User: What is the target, and where does the antibody sit on it?

Target: MKELLVTYYKGFAQKANWEQTLDEDFVFIMNDGEPLLGKQAYVKMCRNFCKNYQTMRVNQTIIEGDNAFVLGNYDWILPDGSTQSGNVAEIWKAENGLLKELKIYFHQ

Starting antibody Fv: VH: EVQLVESGGGLVQPGGSLRLSCEASEITFMFYSMNWVRQAPGKGLEWVSIILIVDDTYYADSVKGRFTISRDNSKNTMYLQMNSLRAEDTAVYYCARSSKYLAMSFWGQGTLVTVSS VL: QSVLTQPPSVSAAPGQKVTISCSGSSSLSGNYIISWYQQLPGTAPKLLIYDNSQRASGIPDRFSGSKSGTSATLGITGLQTGDEADYYCGTTDRSSYNTVFGGGTKLTVL

Computed backbone of the complex, before any changes:
Amino acid sequence: MKELLVTYYKGFAQKANWEQTLDEDFVFIMNDGEPLLGKQAYVKMCRNFCKNYQTMRVNQTIIEGDNAFVLGNYDWILPDGSTQSGNVAEIWKAENGLLKELKIYFHQ
Amino acid sequence: EVQLVESGGGLVQPGGSLRLSCEASEITFMFYSMNWVRQAPGKGLEWVSIILIVDDTYYADSVKGRFTISRDNSKNTMYLQMNSLRAEDTAVYYCARSSKYLAMSFWGQGTLVTVSS
Amino acid sequence: QSVLTQPPSVSAAPGQKVTISCSGSSSLSGNYIISWYQQLPGTAPKLLIYDNSQRASGIPDRFSGSKSGTSATLGITGLQTGDEADYYCGTTDRSSYNTVFGGGTKLTVL
Repeated sequence: MKELLVTYYKGFAQKANWEQTLDEDFVFIMNDGEPLLGKQAYVKMCRNFCKNYQTMRVNQTIIEGDNAFVLGNYDWILPDGSTQSGNVAEIWKAENGLLKELKIYFHQ
Repeated sequence: EVQLVESGGGLVQPGGSLRLSCEASEITFMFYSMNWVRQAPGKGLEWVSIILIVDDTYYADSVKGRFTISRDNSKNTMYLQMNSLRAEDTAVYYCARSSKYLAMSFWGQGTLVTVSS
Repeated sequence: QSVLTQPPSVSAAPGQKVTISCSGSSSLSGNYIISWYQQLPGTAPKLLIYDNSQRASGIPDRFSGSKSGTSATLGITGLQTGDEADYYCGTTDRSSYNTVFGGGTKLTVL
């Protein structure tokens, strides 16, 4: 789990090599939203996300087996150039050496 | 709190065009599927279109080829471009956000479109 | 020719119980999922029930939903005059994303 997350977050910040950490049947869930199914759909969504977000700051990581909790903050650039921020909890599951699921709880 | 605000409704002649907007209050907008649902005066609800998280789009048969749903995630705004408008398109148009099982958990107040000579 | 059929109206006295039916046509795929919406006069619809029987956040337990086969039911107990509204069932096909609403049921509280 730890090695997967280090590769994911480092690769995500560098915009390269993060996709390789994901299982083909990856599942993404935001709050109460409908699950987004499949690695390709998630990658497409993340490429749109990266156009607007400024930074993610990781405050805490807790790992237990194939599960991880990551607490942090996101900053967003609005169309008027101003920034909004939010607190997030990211819940990861791994299976067979790949990241299988990400569930995000966003607090505004 | 989640708030959705529609705008762009008005009076238009048959064959004309109109663009509706739906502005969302939360920056998580891009992580949800979004719908247009319409209601003709004195009638029931009719689903019009959905745009998914990855911008795939689906339409009711009654509007295919005439209406285009889109969104701009940087503005937290969804759009409905309505072309070749007909009298039967007269309705209040609601935007609605999908949650689990694609149930529409948040709705705007609606904007009225009137198609008349 | 609605895929979802509802009675056009129902009525009952304050404090009574009412049920609203929603019947799916044979053209629906076998495991479709029903949601229920309330529309008070002059307002937008509001989600009551999702996943056949789950209450949306803030919905009191006097509202209930059930589904058996192609038939679904919204139950309302302890009727209040504020429950006078139009009620719609709806379903989304998760493979085609087409959404269909029933024709609506007007509830009158006498």

Model: It is a nuclear transport factor 2 family protein from Capnocytophaga. The site includes target strand residues Phe28, Met30, Trp76 and Phe106, helix residues Ala41, Lys44 and Met45, and a loop carrying Asp32 and Glu34. Numbering is sequential along each chain, not an antibody scheme. All structures and binding effects here are model predictions, so experiments might disagree.

User: With the starting design as the template, what does heavy M30T + V54E + L102E do?

Model: Heavy Met30 packs against target Asn48, Phe49 and Trp76, Val54 against target Leu36, Ala41 and Lys44, and Leu102 against target Glu34. Computed binding goes down sharply, and no reliable pose emerges. Glutamate at heavy 102 may repel target Glu34.

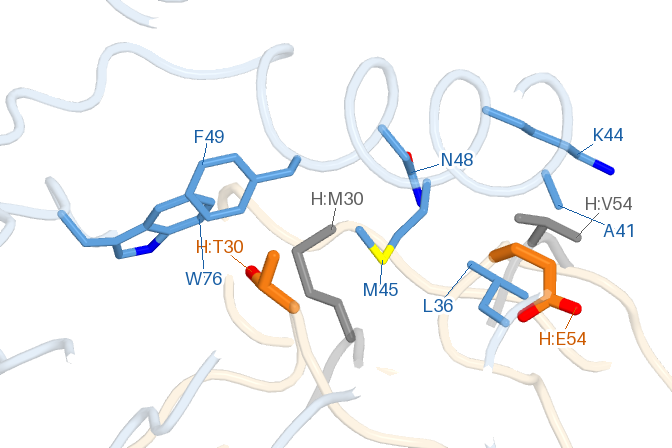
Heavy V54E and M30T near target Leu36, Lys44, Phe49 and Trp76, with old side chains gray, new ones orange and target residues blue. Dashes in these pictures mark polar contacts in a single prediction; only those that persist from model to model count as bonds in the text.

User: And heavy F31H + D55L + Y101R + light R94D?

Model: Heavy Phe31 nestles among target Phe28, Met30, Met45, Phe49 and Trp76, while Asp55 grazes target Asn48. Target Glu34 hydrogen-bonds to the heavy Tyr101 backbone and forms a salt bridge with light Arg94. The mutant is predicted to bind far more weakly, with no dependable pose. Polar histidine probably suits that oily cluster poorly.

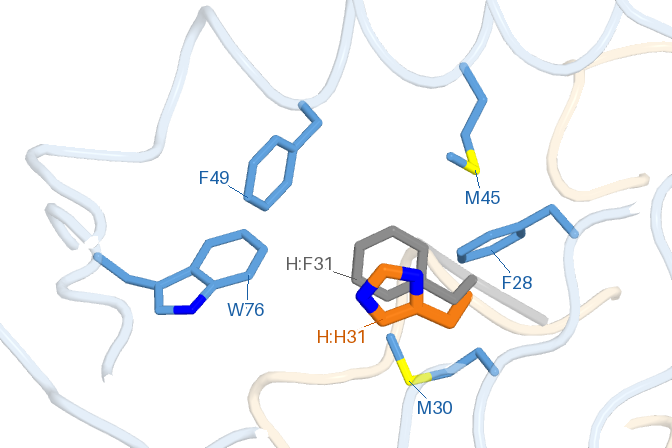
Heavy F31H, laid onto the template's pose, among target Phe28, Met45, Phe49 and Trp76.

User: What about heavy I53L + D55W + R97G?

Model: Heavy Ile53 rests on target Leu36 and Met45, Asp55 skims target Asn48, and Arg97 pairs with target Asp32. These replacements are expected to reduce affinity greatly. The placement is uncertain, but reshaped packing or a lost charge pair could contribute.

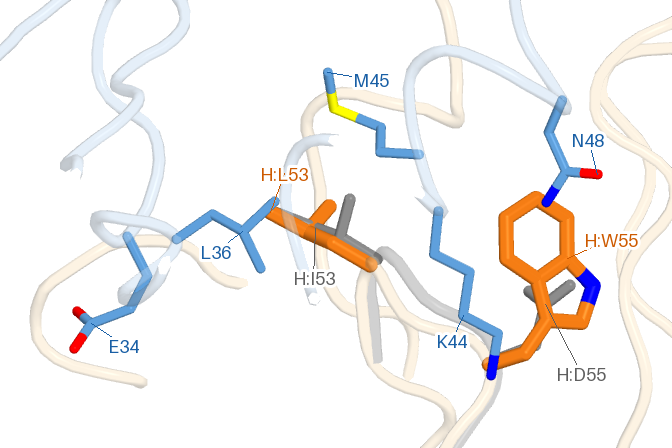
Heavy I53L and D55W, overlaid on the template's pose, near target Leu36, Met45 and Asn48.

User: How does heavy Y32H + I53F + S105Y + F106L fare?

Model: Heavy Tyr32 lies against target Met30, Asp32 and Gly33, hydrogen-bonding to target Asn31 and Asp32. Heavy Ile53 meets target Leu36 and Met45, while heavy Ser105 and Phe106 brush target Asp32. The mutant is far inferior by the score and has no trustworthy pose. Phenylalanine may be too bulky at heavy 53.

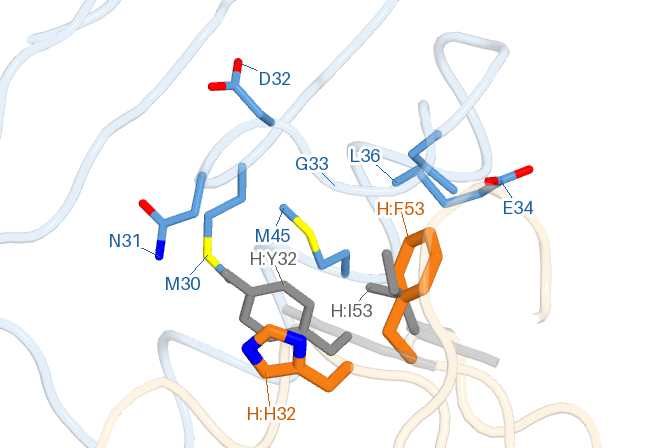
Heavy I53F and Y32H beside target Met30, Asp32, Leu36 and Met45.

User: What happens with heavy E26R + S105D + F106L?

Model: All three contacts are glancing: heavy Glu26 with target Gln108, and heavy Ser105 and Phe106 with target Asp32. Computed binding goes down steeply, leaving no clear pose. Such faint contacts hardly explain this, though the new aspartate might repel target Asp32.

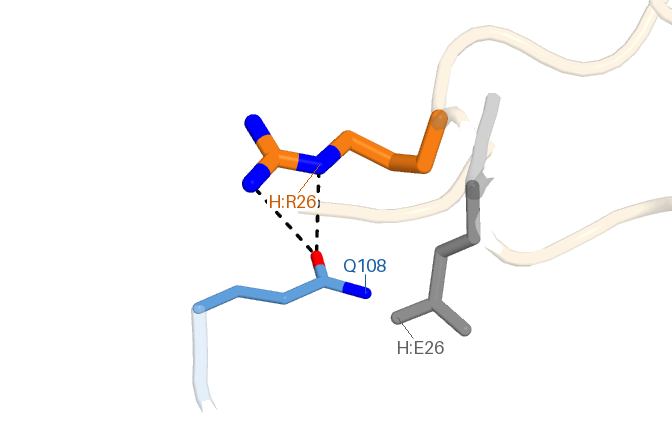
Heavy E26R beside target Gln108.

User: And heavy M30W + Y32L + V54Y + S99G?

Model: Heavy Met30 touches target Asn48, Phe49 and Trp76, and Val54 touches target Leu36, Ala41 and Lys44. Heavy Tyr32 and Ser99 both meet target Asp32. The set is predicted to diminish binding severely. No convincing pose results, perhaps because two large rings crowd the interface.

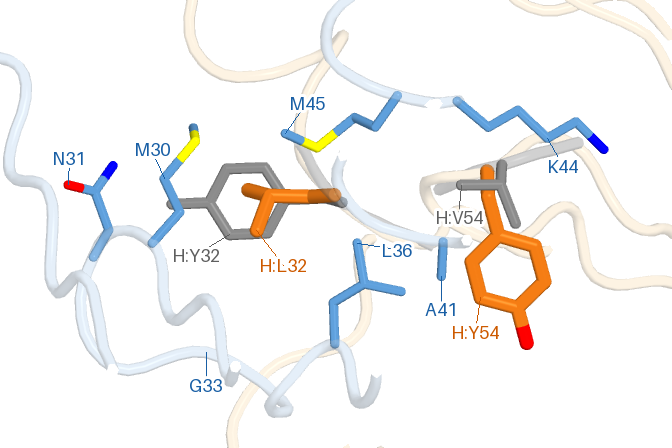
Heavy V54Y and Y32L near target Met30, Leu36, Ala41 and Lys44.

User: What does heavy E26R + R97S + Y101K give?

Model: Heavy Glu26 just reaches target Gln108, Arg97 forms a salt bridge with target Asp32, and the Tyr101 backbone bonds to target Glu34. Much weaker binding is predicted, with the pose unresolved. Losing the salt bridge is one possible cause, but no replacement is isolated.

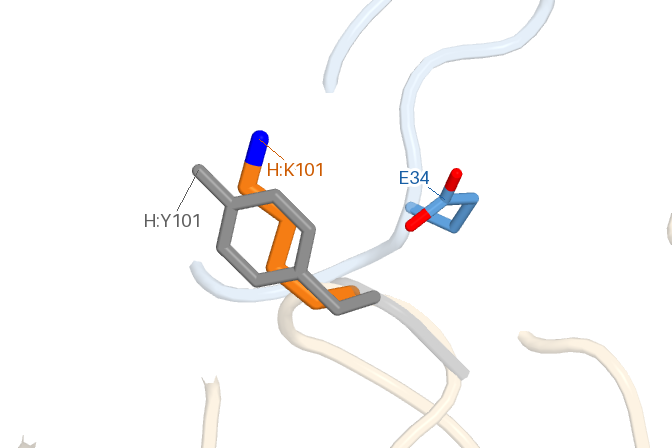
Heavy Y101K, placed on the template's pose, beside target Glu34.

User: How about heavy F31D + D55R + S99D?

Model: Heavy Phe31 fills the target's hydrophobic cluster, Asp55 grazes target Asn48, and Ser99 touches target Asp32. Affinity is expected to be greatly reduced, and the pose is unreliable. One new aspartate would bury a charge and the other would face an acid, both probably costly.

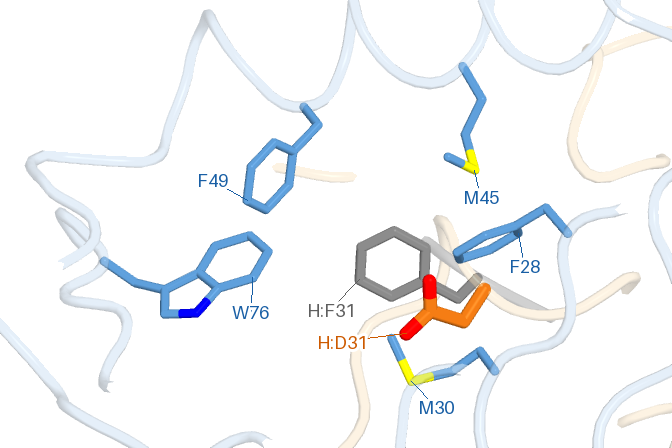
Heavy F31D, laid onto the template's pose, among target Phe28, Met30, Met45 and Phe49.

User: What about heavy M30Q + Y32F + S99F + light R94K?

Model: Heavy Met30 packs against target Asn48, Phe49 and Trp76, Tyr32 hydrogen-bonds to target Asn31 and Asp32, and Ser99 touches target Asp32. Light Arg94 pairs with target Glu34. Computed binding goes up, and this mutant becomes the template.

Heavy Gln30 still touches target Phe49 and Trp76, Phe32 keeps only target Met30, and Phe99 lies on target Gly33. Light Lys94 has no lasting contact. Heavy Phe31 leaves target Trp76, and target Asp32 loses its salt bridge with heavy Arg97 and its backbone bond with heavy Lys100. However, Lys100 now packs against that aspartate, and heavy Ser33 hydrogen-bonds to target Glu34 through backbone and side chain. The target loop may fit better this way, though no single replacement can be credited.

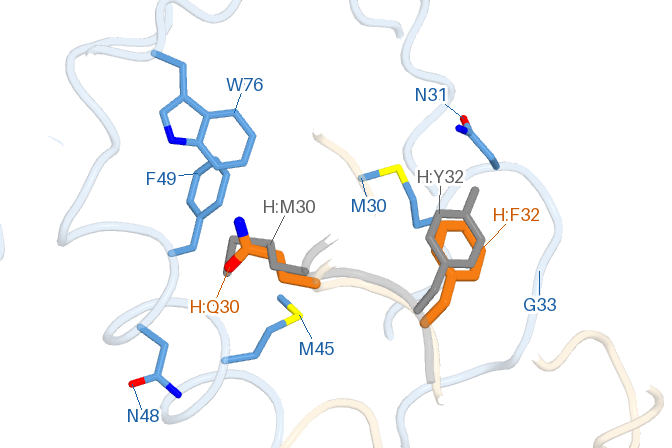
Heavy Y32F and M30Q near target Met30, Asn31, Phe49 and Trp76.

User: What does heavy T28L + S98H + F99H do?

Model: Heavy Thr28 touches target Phe106, Ser98 skims target Glu34, and Phe99 covers target Gly33. The mutant is inferior by the score. Heavy Leu28 adds target Met30, His98 makes no stable contact, and His99 bonds to the backbones of target Asn31 and Glu34. But heavy Ser33 loses its backbone bond to target Glu34, and heavy Lys100 its salt bridge with target Asp32, which may outweigh the gains.

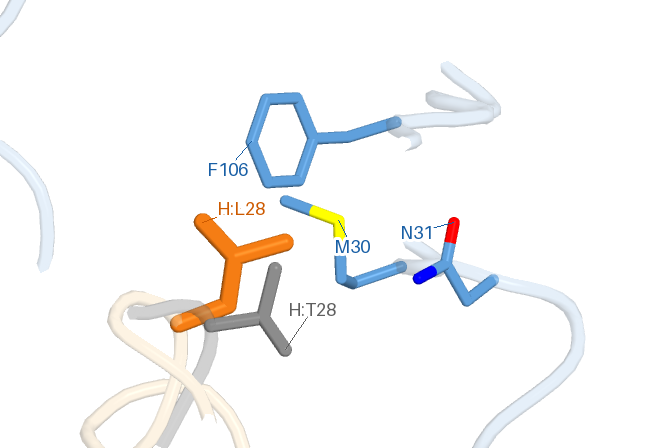
Heavy T28L beside target Met30, Asn31 and Phe106.

User: And heavy I27V + F99L + K100R?

Model: Heavy Ile27 contacts target Trp76, Gln84, Phe106 and Gln108, Phe99 sits on target Gly33, and Lys100 pairs with target Asp32. Affinity is expected to be reduced. Heavy Val27 keeps only target Trp76 and Phe106, Leu99 shifts to target Asp32, and Arg100 trades the salt bridge for a backbone bond. Heavy Tyr101 bonds to target Glu34 again, but Ser33 lets go of it. A looser hold on the acidic loop is again a plausible cause.

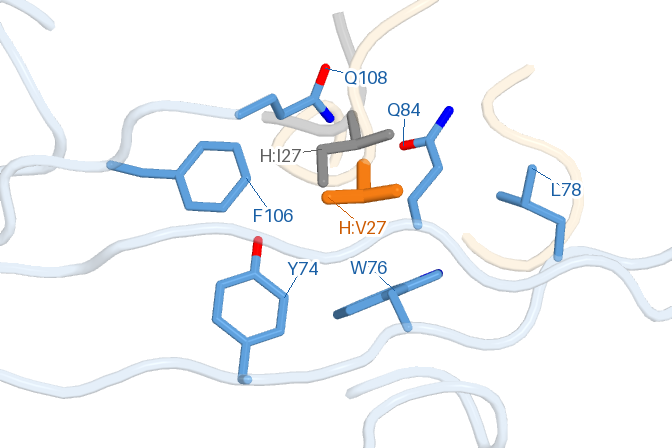
Heavy I27V near target Trp76, Gln84, Phe106 and Gln108.

User: How does heavy T28E + F31H + V54T + D56Y fare?

Model: Heavy Thr28 meets target Phe106, Phe31 occupies the hydrophobic cluster, Val54 touches target Leu36, Ala41 and Lys44, and Asp56 brushes that lysine. The combination is predicted to diminish binding drastically, with no credible pose. Added polarity at three packing positions is a likely reason.

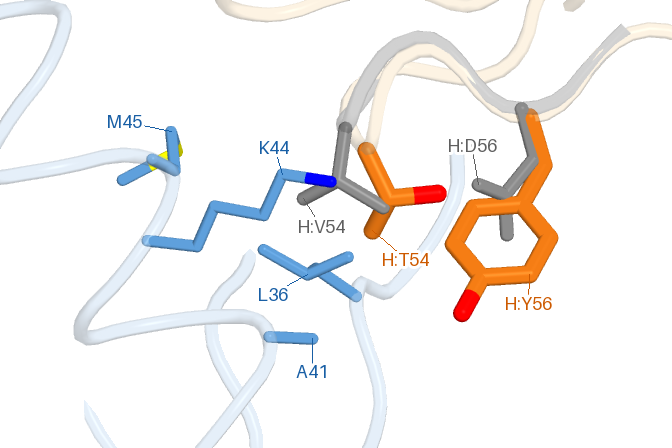
Heavy V54T and D56Y, overlaid on the template's pose, near target Leu36, Ala41 and Lys44.

User: What about heavy T28S + F31L + I53V + S98G?

Model: Heavy Thr28 rests on target Phe106, Phe31 in the cluster, and Ile53 on target Leu36 and Met45, while Ser98 grazes target Glu34. Computed binding goes down a long way, and the placement is doubtful. Every side chain shrinks, so the interface may be underfilled.

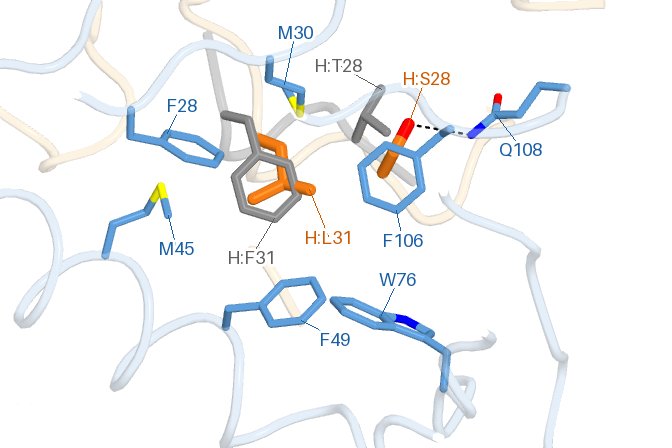
Heavy F31L and T28S near target Phe28, Met30, Phe49 and Phe106.

User: What happens with heavy I27V + I53K + L102K?

Model: Heavy Ile27 lies on the target surface around Trp76 and Phe106, Ile53 on target Leu36 and Met45, and Leu102 on target Glu34. The mutant is predicted to bind much more weakly. Heavy Val27 loses target Gln84, and Lys102 finds no steady partner. Heavy Lys53 bonds to the target Glu34 backbone but gives up target Met45, while heavy Ser33 loses its backbone bond. Lysine seems a poor substitute for nonpolar packing here, even near an acid.

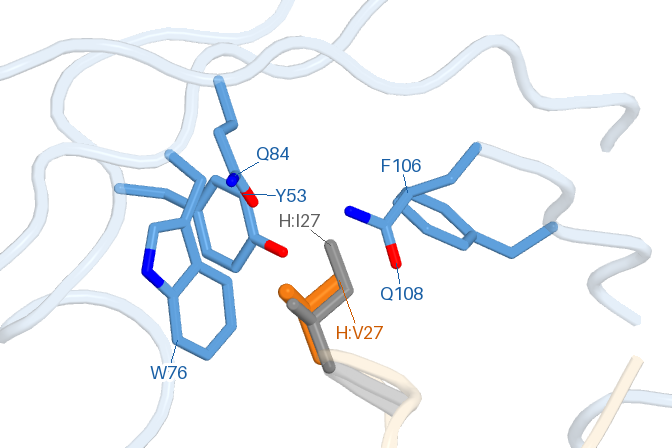
Heavy I27V beside target Trp76, Gln84, Phe106 and Gln108.

User: And heavy F31Y + S33T + L102I?

Model: Heavy Phe31 packs against target Phe28, Met30, Met45 and Phe49, while heavy Ser33 and Leu102 both engage target Glu34. By the score this mutant is greatly inferior, with no secure pose. The replacements are conservative, but an extra hydroxyl or new branching may not fit.

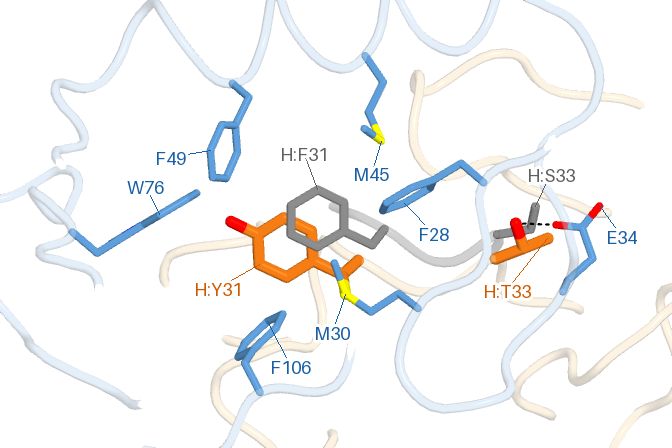
Heavy F31Y and S33T near target Phe28, Glu34, Met45 and Phe49.

User: What does heavy T28V + D55G + light Q54K give?

Model: Heavy Thr28 touches target Phe106, heavy Asp55 skims target Asn48, and light Gln54 has no steady contact. The set is predicted to boost binding and becomes the template. Heavy Val28 packs against both target Met30 and Phe106, and heavy Ile53 gains target Glu34. Heavy Gly55 and light Lys54 make no lasting contact. Swapping a hydroxyl for a methyl plausibly suits this nonpolar patch, but heavy Leu28 reaches the same pair in a mutant predicted to be weaker, so the credit is uncertain.

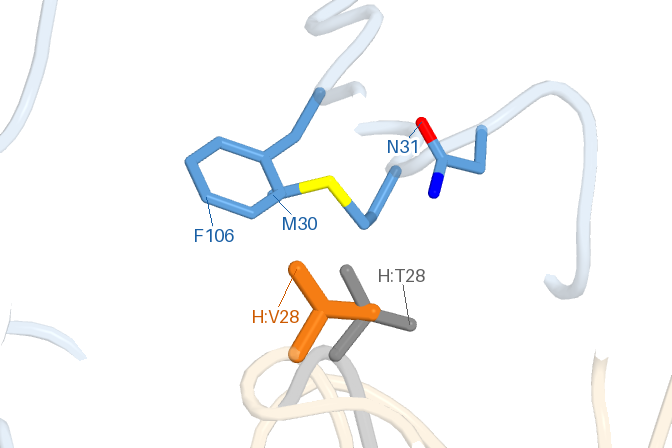
Heavy T28V beside target Met30, Asn31 and Phe106.

User: How about heavy I27R + S33D + F99I?

Model: Heavy Ile27 packs against target Trp76 and Phe106, Ser33 bonds to target Glu34, and Phe99 covers target Gly33. A large reduction in affinity is expected, and no firm pose appears. Aspartate probably repels target Glu34, and arginine may fit the aromatic patch badly.

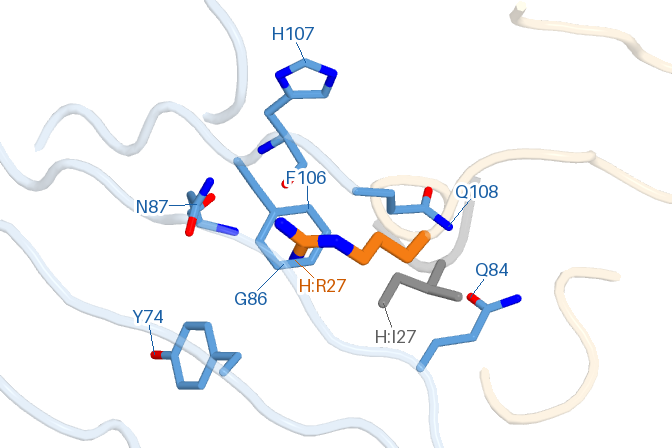
Heavy I27R, placed on the template's pose, near target Gln84, Phe106 and Gln108.

User: And heavy Q30M + V54I + K100A + L102N?

Model: Heavy Gln30 now only brushes target Phe49, Tyr53 and Trp76. Heavy Val54 touches target Ala41 and Lys44, Lys100 pairs with target Asp32, and Leu102 meets target Glu34. Computed binding goes down markedly, without a reliable pose. Alanine cannot form the salt bridge, which may account for part of the drop.

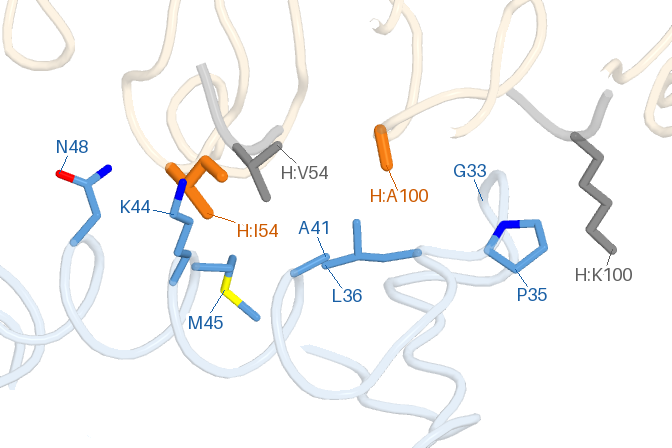
Heavy V54I and K100A near target Gly33, Ala41, Lys44 and Met45.

User: Which design comes out best overall?

Model: The one carrying heavy T28V + M30Q + Y32F + D55G + S99F + light Q54K + R94K. It is predicted to bind far more tightly than the start, with moderate confidence in its interface.

Final design: VH: EVQLVESGGGLVQPGGSLRLSCEASEIVFQFFSMNWVRQAPGKGLEWVSIILIVGDTYYADSVKGRFTISRDNSKNTMYLQMNSLRAEDTAVYYCARSFKYLAMSFWGQGTLVTVSS VL: QSVLTQPPSVSAAPGQKVTISCSGSSSLSGNYIISWYQQLPGTAPKLLIYDNSKRASGIPDRFSGSKSGTSATLGITGLQTGDEADYYCGTTDKSSYNTVFGGGTKLTVL

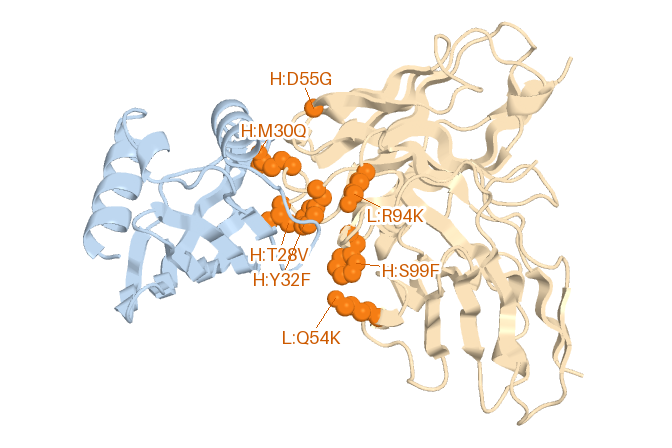
The final complex, with the target pale blue, the antibody pale orange and side chains that differ from the start as orange spheres.

User: What does this target want from a binder?

Model: The predictions favor a heavy-chain interface built on closely fitted nonpolar side chains. Heavy Phe31 sits among target Phe28, Met30, Met45 and Phe49, with heavy Ile27, Val28 and Phe32 covering target Trp76, Phe106 and Met30. Heavy Ile53 and Val54 pack against target Leu36 and the helix, where heavy Asp56 pairs with target Lys44.

On the acidic loop, they favor heavy Lys100 opposite target Asp32, a small hydrogen-bonding Ser33 and nonpolar Leu102 at target Glu34, and Phe99 over target Gly33.

They argue against burying charges or putting acids beside that loop. Every mutant altering heavy Phe31, Ser33, Ile53, Val54 or Leu102 is predicted to bind far more weakly, even with similar side chains. Since replacements always come in groups, each individual preference remains an inference.